User: The target is a CinA C-terminal domain-containing protein from Alphaproteobacteria.

Target sequence: MKHFNDLDKLINILKKKKVKVCIAESLTGGKVAYSFIKIKGASEIFDFSIVCYSNNSKSYFFNADKIIKKYGVVSYETAKIMLDKIQNFTISQKRLRLSCTGYASQSLSNQNIDVGTVYIGVGFGTKTKIIKKKFRNNGRVSIINSTINALIYESIQILSR

Starting minibinder: GFPITIIYNSKSSKFPFFKELKKFLKKKLKELSETKKIKGKKYRPTYERDGDIITITIFPLDS

This is the structural model for those sequences.
């Protein structure tokens, strides 16, 4: 059954191509990984996810301190370094690589934070793509789900050529 | 701060994954020792297994 869920389509592509997914996620809190591991036979298509919610954890895990200082935690450059650095955790060429960073809710600092702005990254082989998304602010959960759906859509595209 | 969570497939992410994880843990332990946060408490990641999927959660000591 896949008449209303692109995830089933992506999982079928991953199984057919013998590709596993690797993830560096932030705002989504592990829900990108959960989308894959909740299915039966998840070990066929899932490799790992690294969940770094705070700026501090991104700086340490992805060596991203300078990028975050210069471009911000929610930026093309931050999503790209997260995407590039997870390649160091695998030797296989059959890995779909995903990254995301974004604003899912208001900041207490009263900055003019653009809630719903999310950068996603997808990579396979030498191909990489970083995409800025502006989702409607229907709440934190809605923005997270929209981020997951965008990652799934772009994964299907990059795996299809 | 928010914990770092690592979710991985034990069958596919062995050598390079553990090398990078070990490097990260060494760096994190050094930072924590410099802030005095770990002198009375050992930093320990939690470990959970569900079939082939392993979840490691690394907590800041003062949270």
């Amino acid at each position: 059954m896949k008449h209303f869920n692109d995830l089933d389509k992506l999982i079928n592509i991953l199984k057919k191509k013998k590709v596993k997914v690797c993830i560096a996620e932030s705002l989504t809190g592990g829900k990108v990984a959960y989308s894959f591991i909740k299915i039966k036979g998840a070990s066929e298509i899932f490799d790992f996810s690294i969940v770094c919610y705070s700026n501090n954890s991104k700086s340490y895990f992805f060596n991203a301190d300078k990028i975050i200082k210069k471009y911000g935690v929610v930026s093309y450059e931050t999503a790209k370094i997260m995407l590039d650095k997870i390649q160091n955790f695998t030797i296989s060429q059959k890995r779909l690589r995903l990254s995301c960073t974004g604003y899912a809710s208001q900041s207490l600092s009263n900055q003019n934070i653009d809630v719903g702005t999310v950068y996603i990254g997808v990579g396979f082989g030498t191909k990489t793509k970083i995409i800025k998304k502006k989702f409607r602010n229907n709440g934190r959960v809605s923005i997270i789900n929209s981020t997951i759906n965008a990652l799934i859509y772009e994964s299907i595209q990059i795996l299809s050529r | 701060g928010f914990p770092i969570t690592i979710i991985y497939n034990s069958k596919s992410s062995k050598f390079p994954f553990f090398k990078e994880l070990k490097k990260f843990l060494k760096k994190k332990l050094k930072e924590l020792s410099e802030t005095k946060k770990i002198k009375g408490k050992k930093y320990r990641p939690t470990y959970e297994r569900d079939g082939d999927i392993i979840t490691i959660t690394i907590f800041p000591l003062d949270s």

Advisor: All structures and binding effects here are model predictions, not experimental findings.

User: The first trial changes the binder's Ser12 to Ile and Lys42 to Pro, both in loops. Worth it?

Advisor: Probably, yes. A gain in binding is predicted, and this becomes the reference, the design to beat. Ser12 touches the target's Lys20 and hydrogen-bonds to its Asp47. Ile12 rests against both, while the binder's Ser13 picks up a bond to the Asp47 backbone. Position 42 has no steady target contact, so the larger nonpolar surface at 12 is the likelier cause, though neither substitution is tested alone.

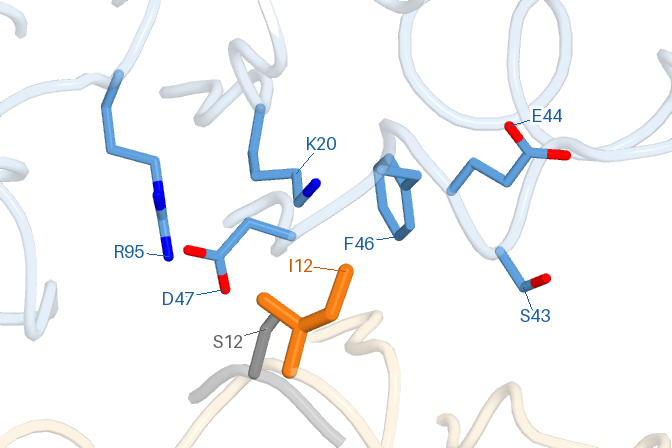
Ser12 to Ile near target Lys20 and Asp47, with the old side chain gray, the new one orange and target residues blue. The close-ups each come from a single predicted structure, whose polar contacts are dashed; the text follows the consensus of the predictions, so the two can differ.

User: Would Thr5 to Tyr in the binder's first strand, with Ile12 to Asn, bind less well than the reference?

Advisor: Yes, less well in the predictions. Tyr5 keeps threonine's backbone pairing with target Val51. Asn12 stays against target Lys20 and Asp47 and adds a hydrogen bond to the Phe46 backbone. The contacts leave the drop unexplained.

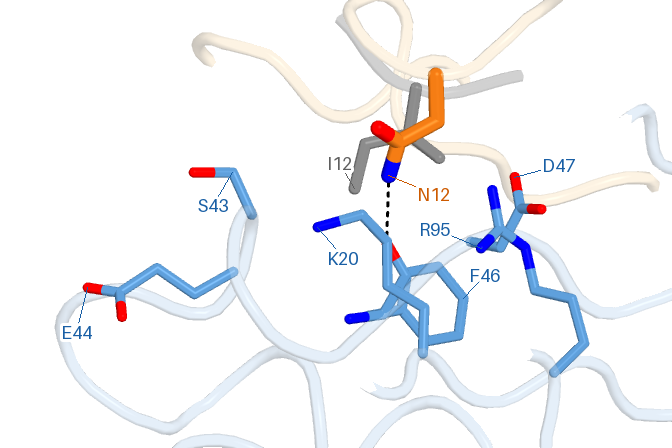
Ile12 to Asn near target Lys20, Phe46 and Asp47.

User: Would Ile6 to Val in that strand, with Ile12 to Tyr and Lys14 to Arg in the following loop, strengthen the grip?

Advisor: No, the modelled grip weakens. The shorter Val6 loses target Phe61. Tyr12 leaves Asp47 for the target's Ser43 and Glu44, and binder Ser13 loses its bonds to Asp47. Arg14 newly reaches target Ile91, apparently without compensating.

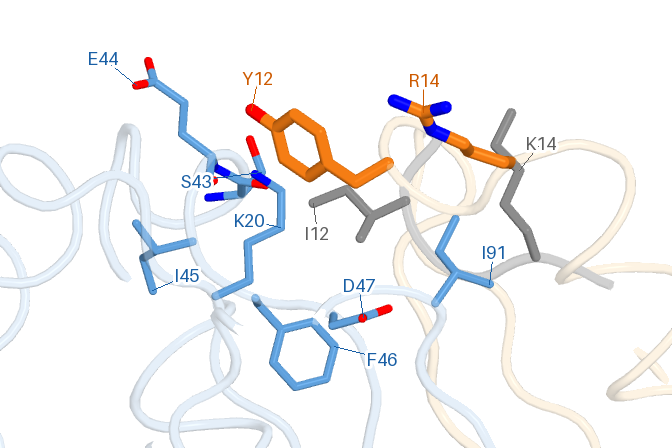
Ile12 to Tyr and Lys14 to Arg near target Ser43, Asp47 and Ile91.

User: Is Pro3 to Lys in the first strand, with Lys28 to Ala and Thr35 to Arg in the helix, an improvement?

Advisor: Yes, a predicted improvement, and all are carried forward. Lys3, like proline, only grazes the target around Val51 and Tyr53, and position 35 stays out of steady contact. Ala28 gives up lysine's contact with target Tyr60, which binder Phe2 and Glu31 now meet, while Gly1 bonds to target Ser54. Removing proline may free the strand to settle, or trimming lysine may make room.

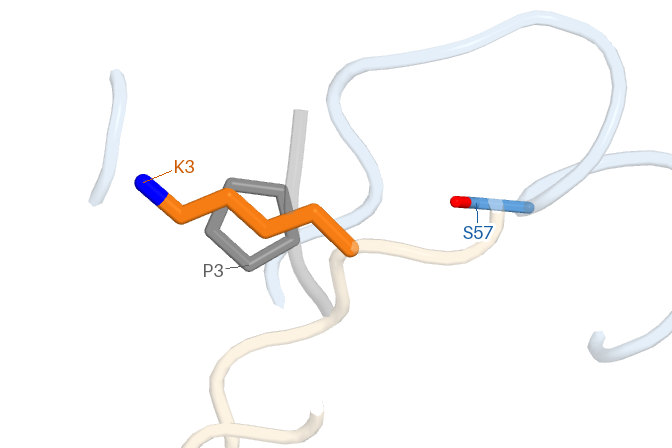
Pro3 to Lys near target Ser57.

User: How about Phe2 to Ser and Ile6 to His, both in the first strand?

Advisor: Probably not worth it. Predicted binding falls sharply, and the binder has no reliable placement. In the reference, Phe2 lies against target Asn56 and Tyr60, while Ile6 brushes Ser49. Making both polar may remove needed hydrophobic cover or unsettle the fold.

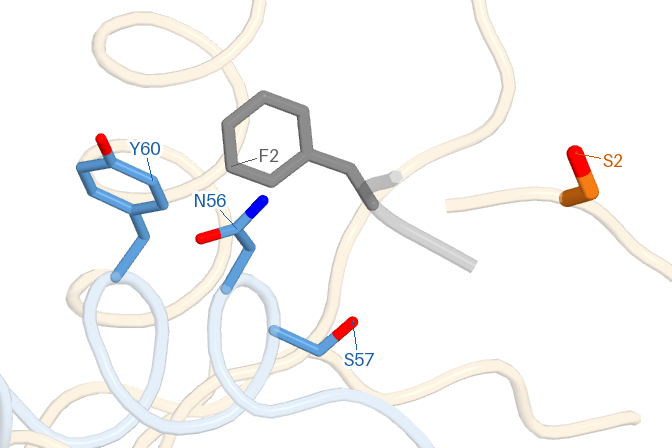
Phe2 to Ser, overlaid on the reference pose, near target Asn56, Ser57 and Tyr60.

User: Would Lys3 to Arg with Ile12 to Val bind less well?

Advisor: No, about as well by prediction, so the reference stays. Arg3 sits closer against target Tyr53, and its backbone bonds to Ser57. Val12 loses target Glu44 but keeps Lys20 and Asp47, suggesting a smaller branched side chain suffices.

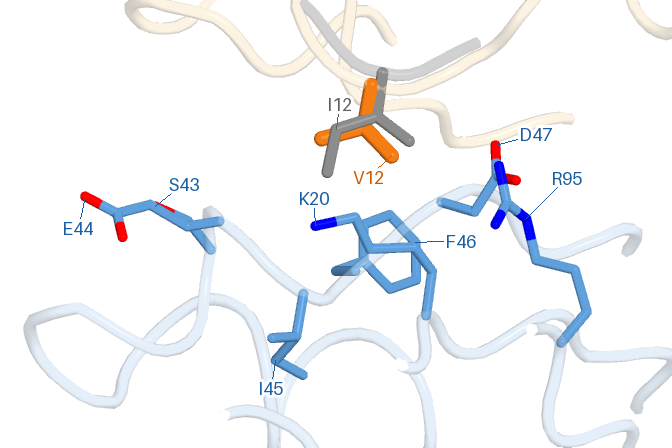
Ile12 to Val near target Lys20, Glu44 and Asp47.

User: Would Ile4 to Val and Thr5 to Asp, plus Ile53 to Tyr in the third strand, tighten the hold?

Advisor: No, predicted binding stays roughly where it was. Val4 keeps target Ser57 and Phe61 but loses Cys52. Asp5 preserves the pairing with target Val51 and adds a hydrogen bond to Tyr53. The binder's new Tyr53 retains target Ile37 and Phe46 and bonds to the Ser43 backbone. The added bonds bring no net gain, perhaps because they replace bonds to water.

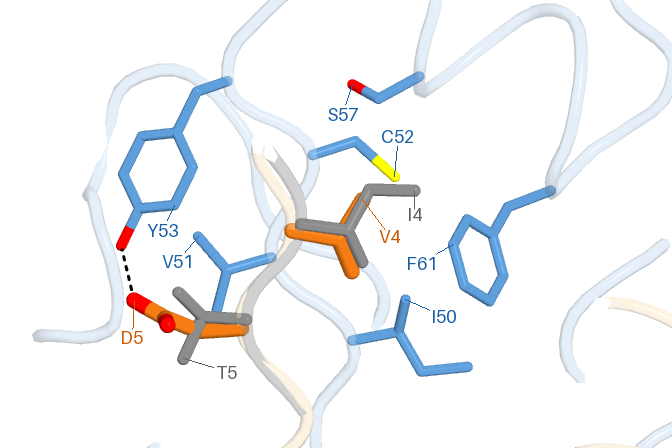
Ile4 to Val and Thr5 to Asp near target Val51, Cys52, Tyr53 and Phe61.

User: Does Asn9 to Asp in the first strand, with Leu21 to Pro in the helix, improve on the reference?

Advisor: No, it is a large predicted step backward, with no dependable binding position. Asn9 hydrogen-bonds to the backbone of target Ser43, Phe46 and Asp47. Aspartate lacks its side-chain donor and brings negative charge near Asp47. Leu21 only skims target Phe89, but proline could break the helix, so either may be responsible.

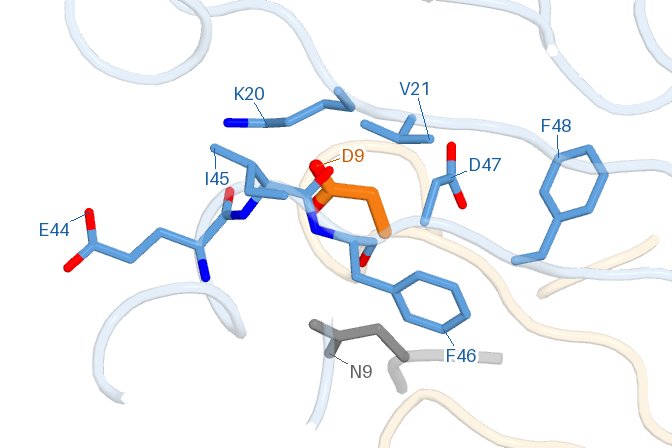
Asn9 to Asp, overlaid on the reference pose, near target Phe46 and Asp47.

User: Are Ile4 to Phe and Ile7 to Ser, both in the first strand, worth making?

Advisor: Probably not; binding is predicted to fall. Ile4 fits against target Cys52, Ser57 and Phe61, whereas Phe4 makes only glancing contacts and misses Phe61, perhaps being too bulky. Ser7 keeps the backbone pairing with target Ser49 and still meets Phe46, but offers that ring less nonpolar surface.

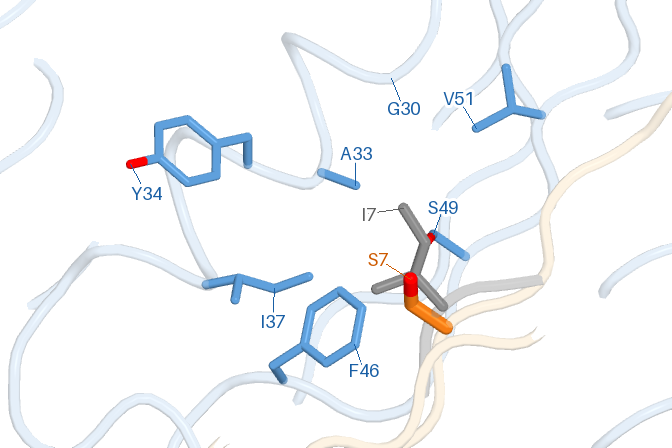
Ile7 to Ser near target Ile37, Phe46 and Ser49.

User: Would Phe2 to Tyr with Thr5 to Leu bind less well?

Advisor: No, it is expected to bind about as well. Tyr2 gains a hydrogen bond to target Asn56 but loses Tyr60, and binder Ile4 slips off target Phe61. Leu5 pairs with target Val51 as threonine does, suggesting the backbone does much of the work there.

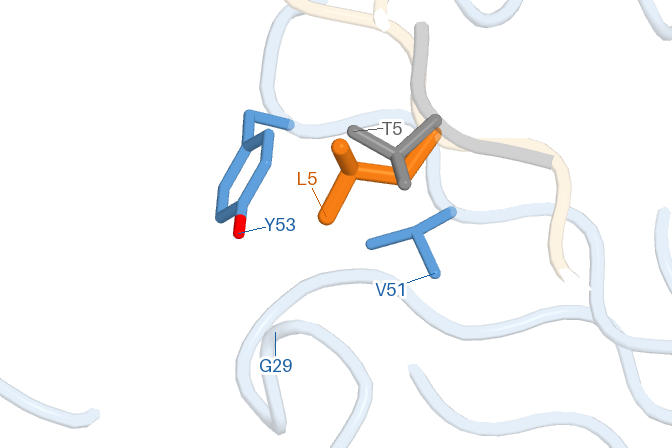
Thr5 to Leu near target Val51 and Tyr53.

User: Would Asn9 to Met, with Ile12 to Tyr and Ser13 to Trp in the loop, strengthen the grip?

Advisor: No, the computed grip is far weaker, and the placement becomes uncertain. Methionine cannot reproduce Asn9's side-chain hydrogen bonds, and tryptophan replaces the small Ser13 that bonds to target Asp47. With tyrosine also replacing Ile12 beside target Lys20, crowding is plausible.

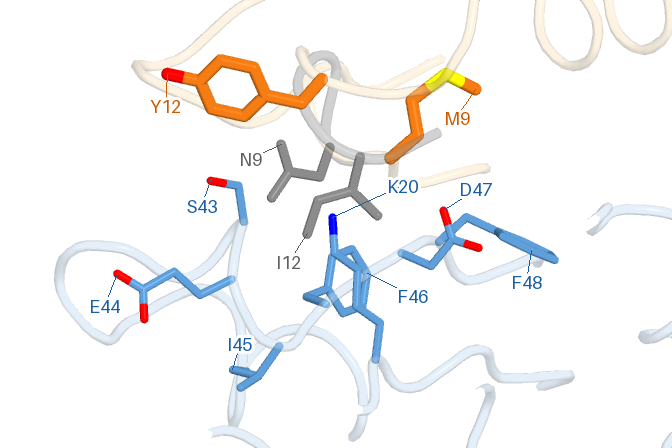
Asn9 to Met and Ile12 to Tyr, near target Lys20, Phe46 and Asp47.

User: Is Asn9 to Asp with Ser13 to Gln an improvement?

Advisor: No, predicted binding is much worse, again without a trustworthy pose. Both original residues bond to target Asp47. This time the helix is unchanged, which points toward Asn9 being important, although the longer Gln13 could also disrupt the site.

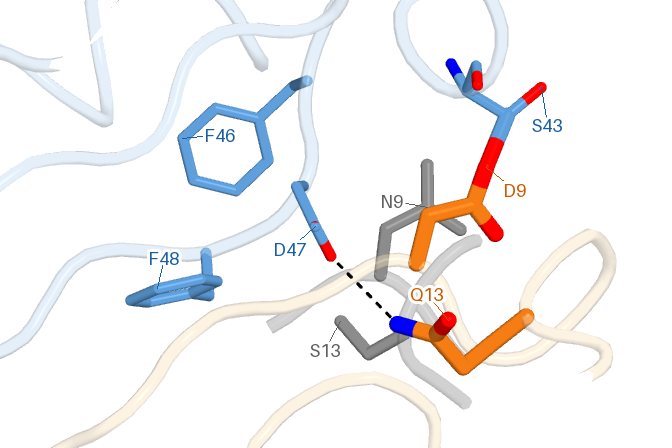
Asn9 to Asp and Ser13 to Gln near target Ser43, Phe46 and Asp47.

User: What about Glu20 to Lys and Glu31 to Met in the helix?

Advisor: Probably worthwhile. Predicted binding rises, making this the reference. Lys20 on the binder keeps target Phe89 but leaves Asn88, which binder Phe24 now touches. Met31 loses glutamate's hydrogen bond to target Tyr60 but still lies against it. Less negative charge and more nonpolar surface may suit these aromatic neighbours.

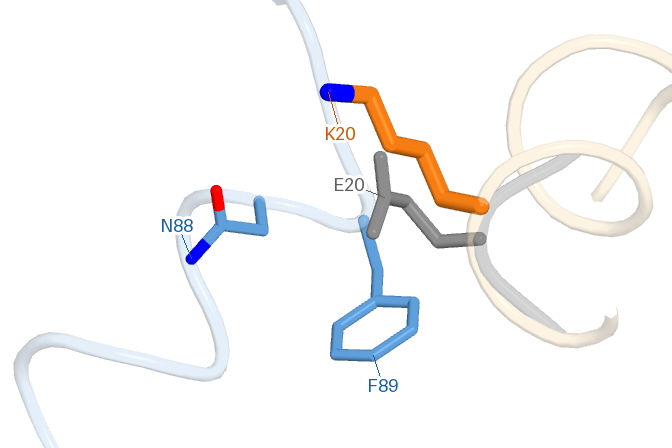
Binder Glu20 to Lys near target Asn88 and Phe89.

User: Would Tyr43 to Trp in the binder's second strand, with Pro60 to Glu in its third, bind less well?

Advisor: No, it is predicted to bind better, and both are kept. Neither position steadily contacts the target before or after, but binder Arg35 gains a hydrogen bond to target Tyr60. The benefit may come indirectly through the fold.

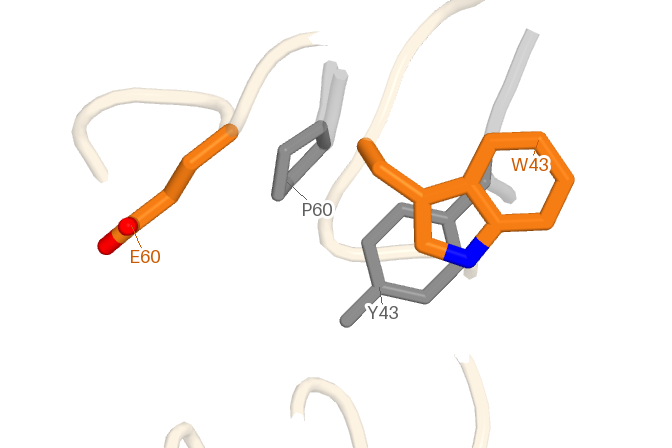
Binder Tyr43 to Trp and Pro60 to Glu, with no target residue close enough to draw.

User: Would Ser33 to Glu in the helix, with Arg44 to Gln and Phe59 to Glu in the second and third strands, strengthen binding?

Advisor: No, the prediction hardly moves, so the reference stands. None of these holds a target contact in either design. Elsewhere, contacts shuffle: binder Phe24 trades target Asn88 and Phe89 for Tyr60.

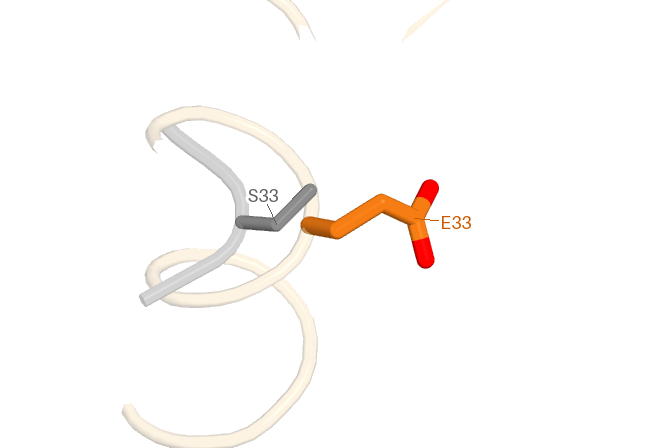
Ser33 to Glu, with the old binder overlaid on the new pose and no target residue close enough to draw.

User: Is Pro45 to Val with Thr46 to Val, in the second strand, an improvement?

Advisor: No, a large predicted step backward. Neither position has steady target contact before or after, yet binder Asn9, Phe24 and Leu25 lose packing against target Asp47, Asn88 and Phe61 respectively. A shifted fold is possible, but the contacts do not explain so large a drop.

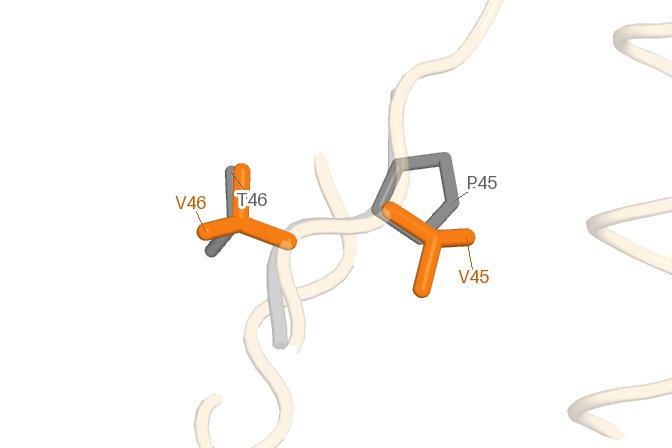
Pro45 to Val and Thr46 to Val, with no target residue close enough to draw.

User: Which design comes out best, and what does this target want?

Advisor: The best combines Pro3 to Lys, Ser12 to Ile, Glu20 to Lys, Lys28 to Ala, Glu31 to Met, Thr35 to Arg, Lys42 to Pro, Tyr43 to Trp and Pro60 to Glu. It is predicted to bind far better than the start, with a confidently modelled interface.

Its sequence: GFKITIIYNSKISKFPFFKKLKKFLKKALKMLSERKKIKGKPWRPTYERDGDIITITIFELDS

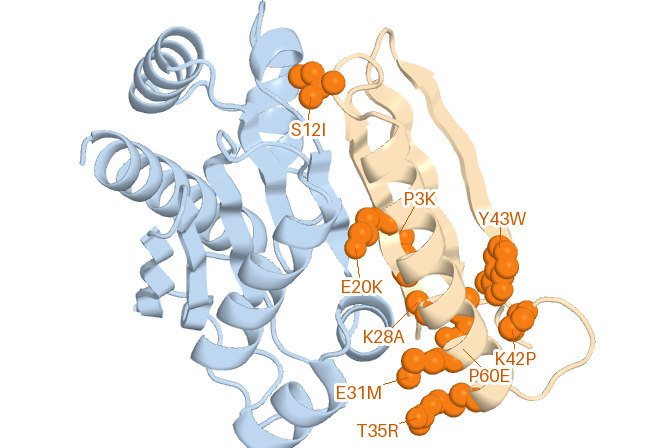
The whole final complex, with the target pale blue, the binder pale orange and changed side chains as orange spheres.

The predictions favor a binder strand whose positions 3, 5, 7 and 9 pair with the backbone of target Tyr53, Val51, Ser49 and Asp47. They favor an aromatic at binder position 2, compact branched hydrophobics at 4, 7 and 12, and Asn9 and Ser13 bonding around target Asp47. Position 5 is more permissive. On the helix, Phe17, Leu21, Phe24, Leu25 and Met31 supply nonpolar cover for the target's Phe48, Tyr60, Phe61 and Phe89, with Arg35 bonding to Tyr60.

Because the substitutions come in groups, the warnings are tentative. The predictions disfavor replacing Asn9, large rings at 4 or 12, polar replacements at 2 and 6 together, proline within the helix, and changing Pro45 and Thr46 together, even though they lie outside the interface.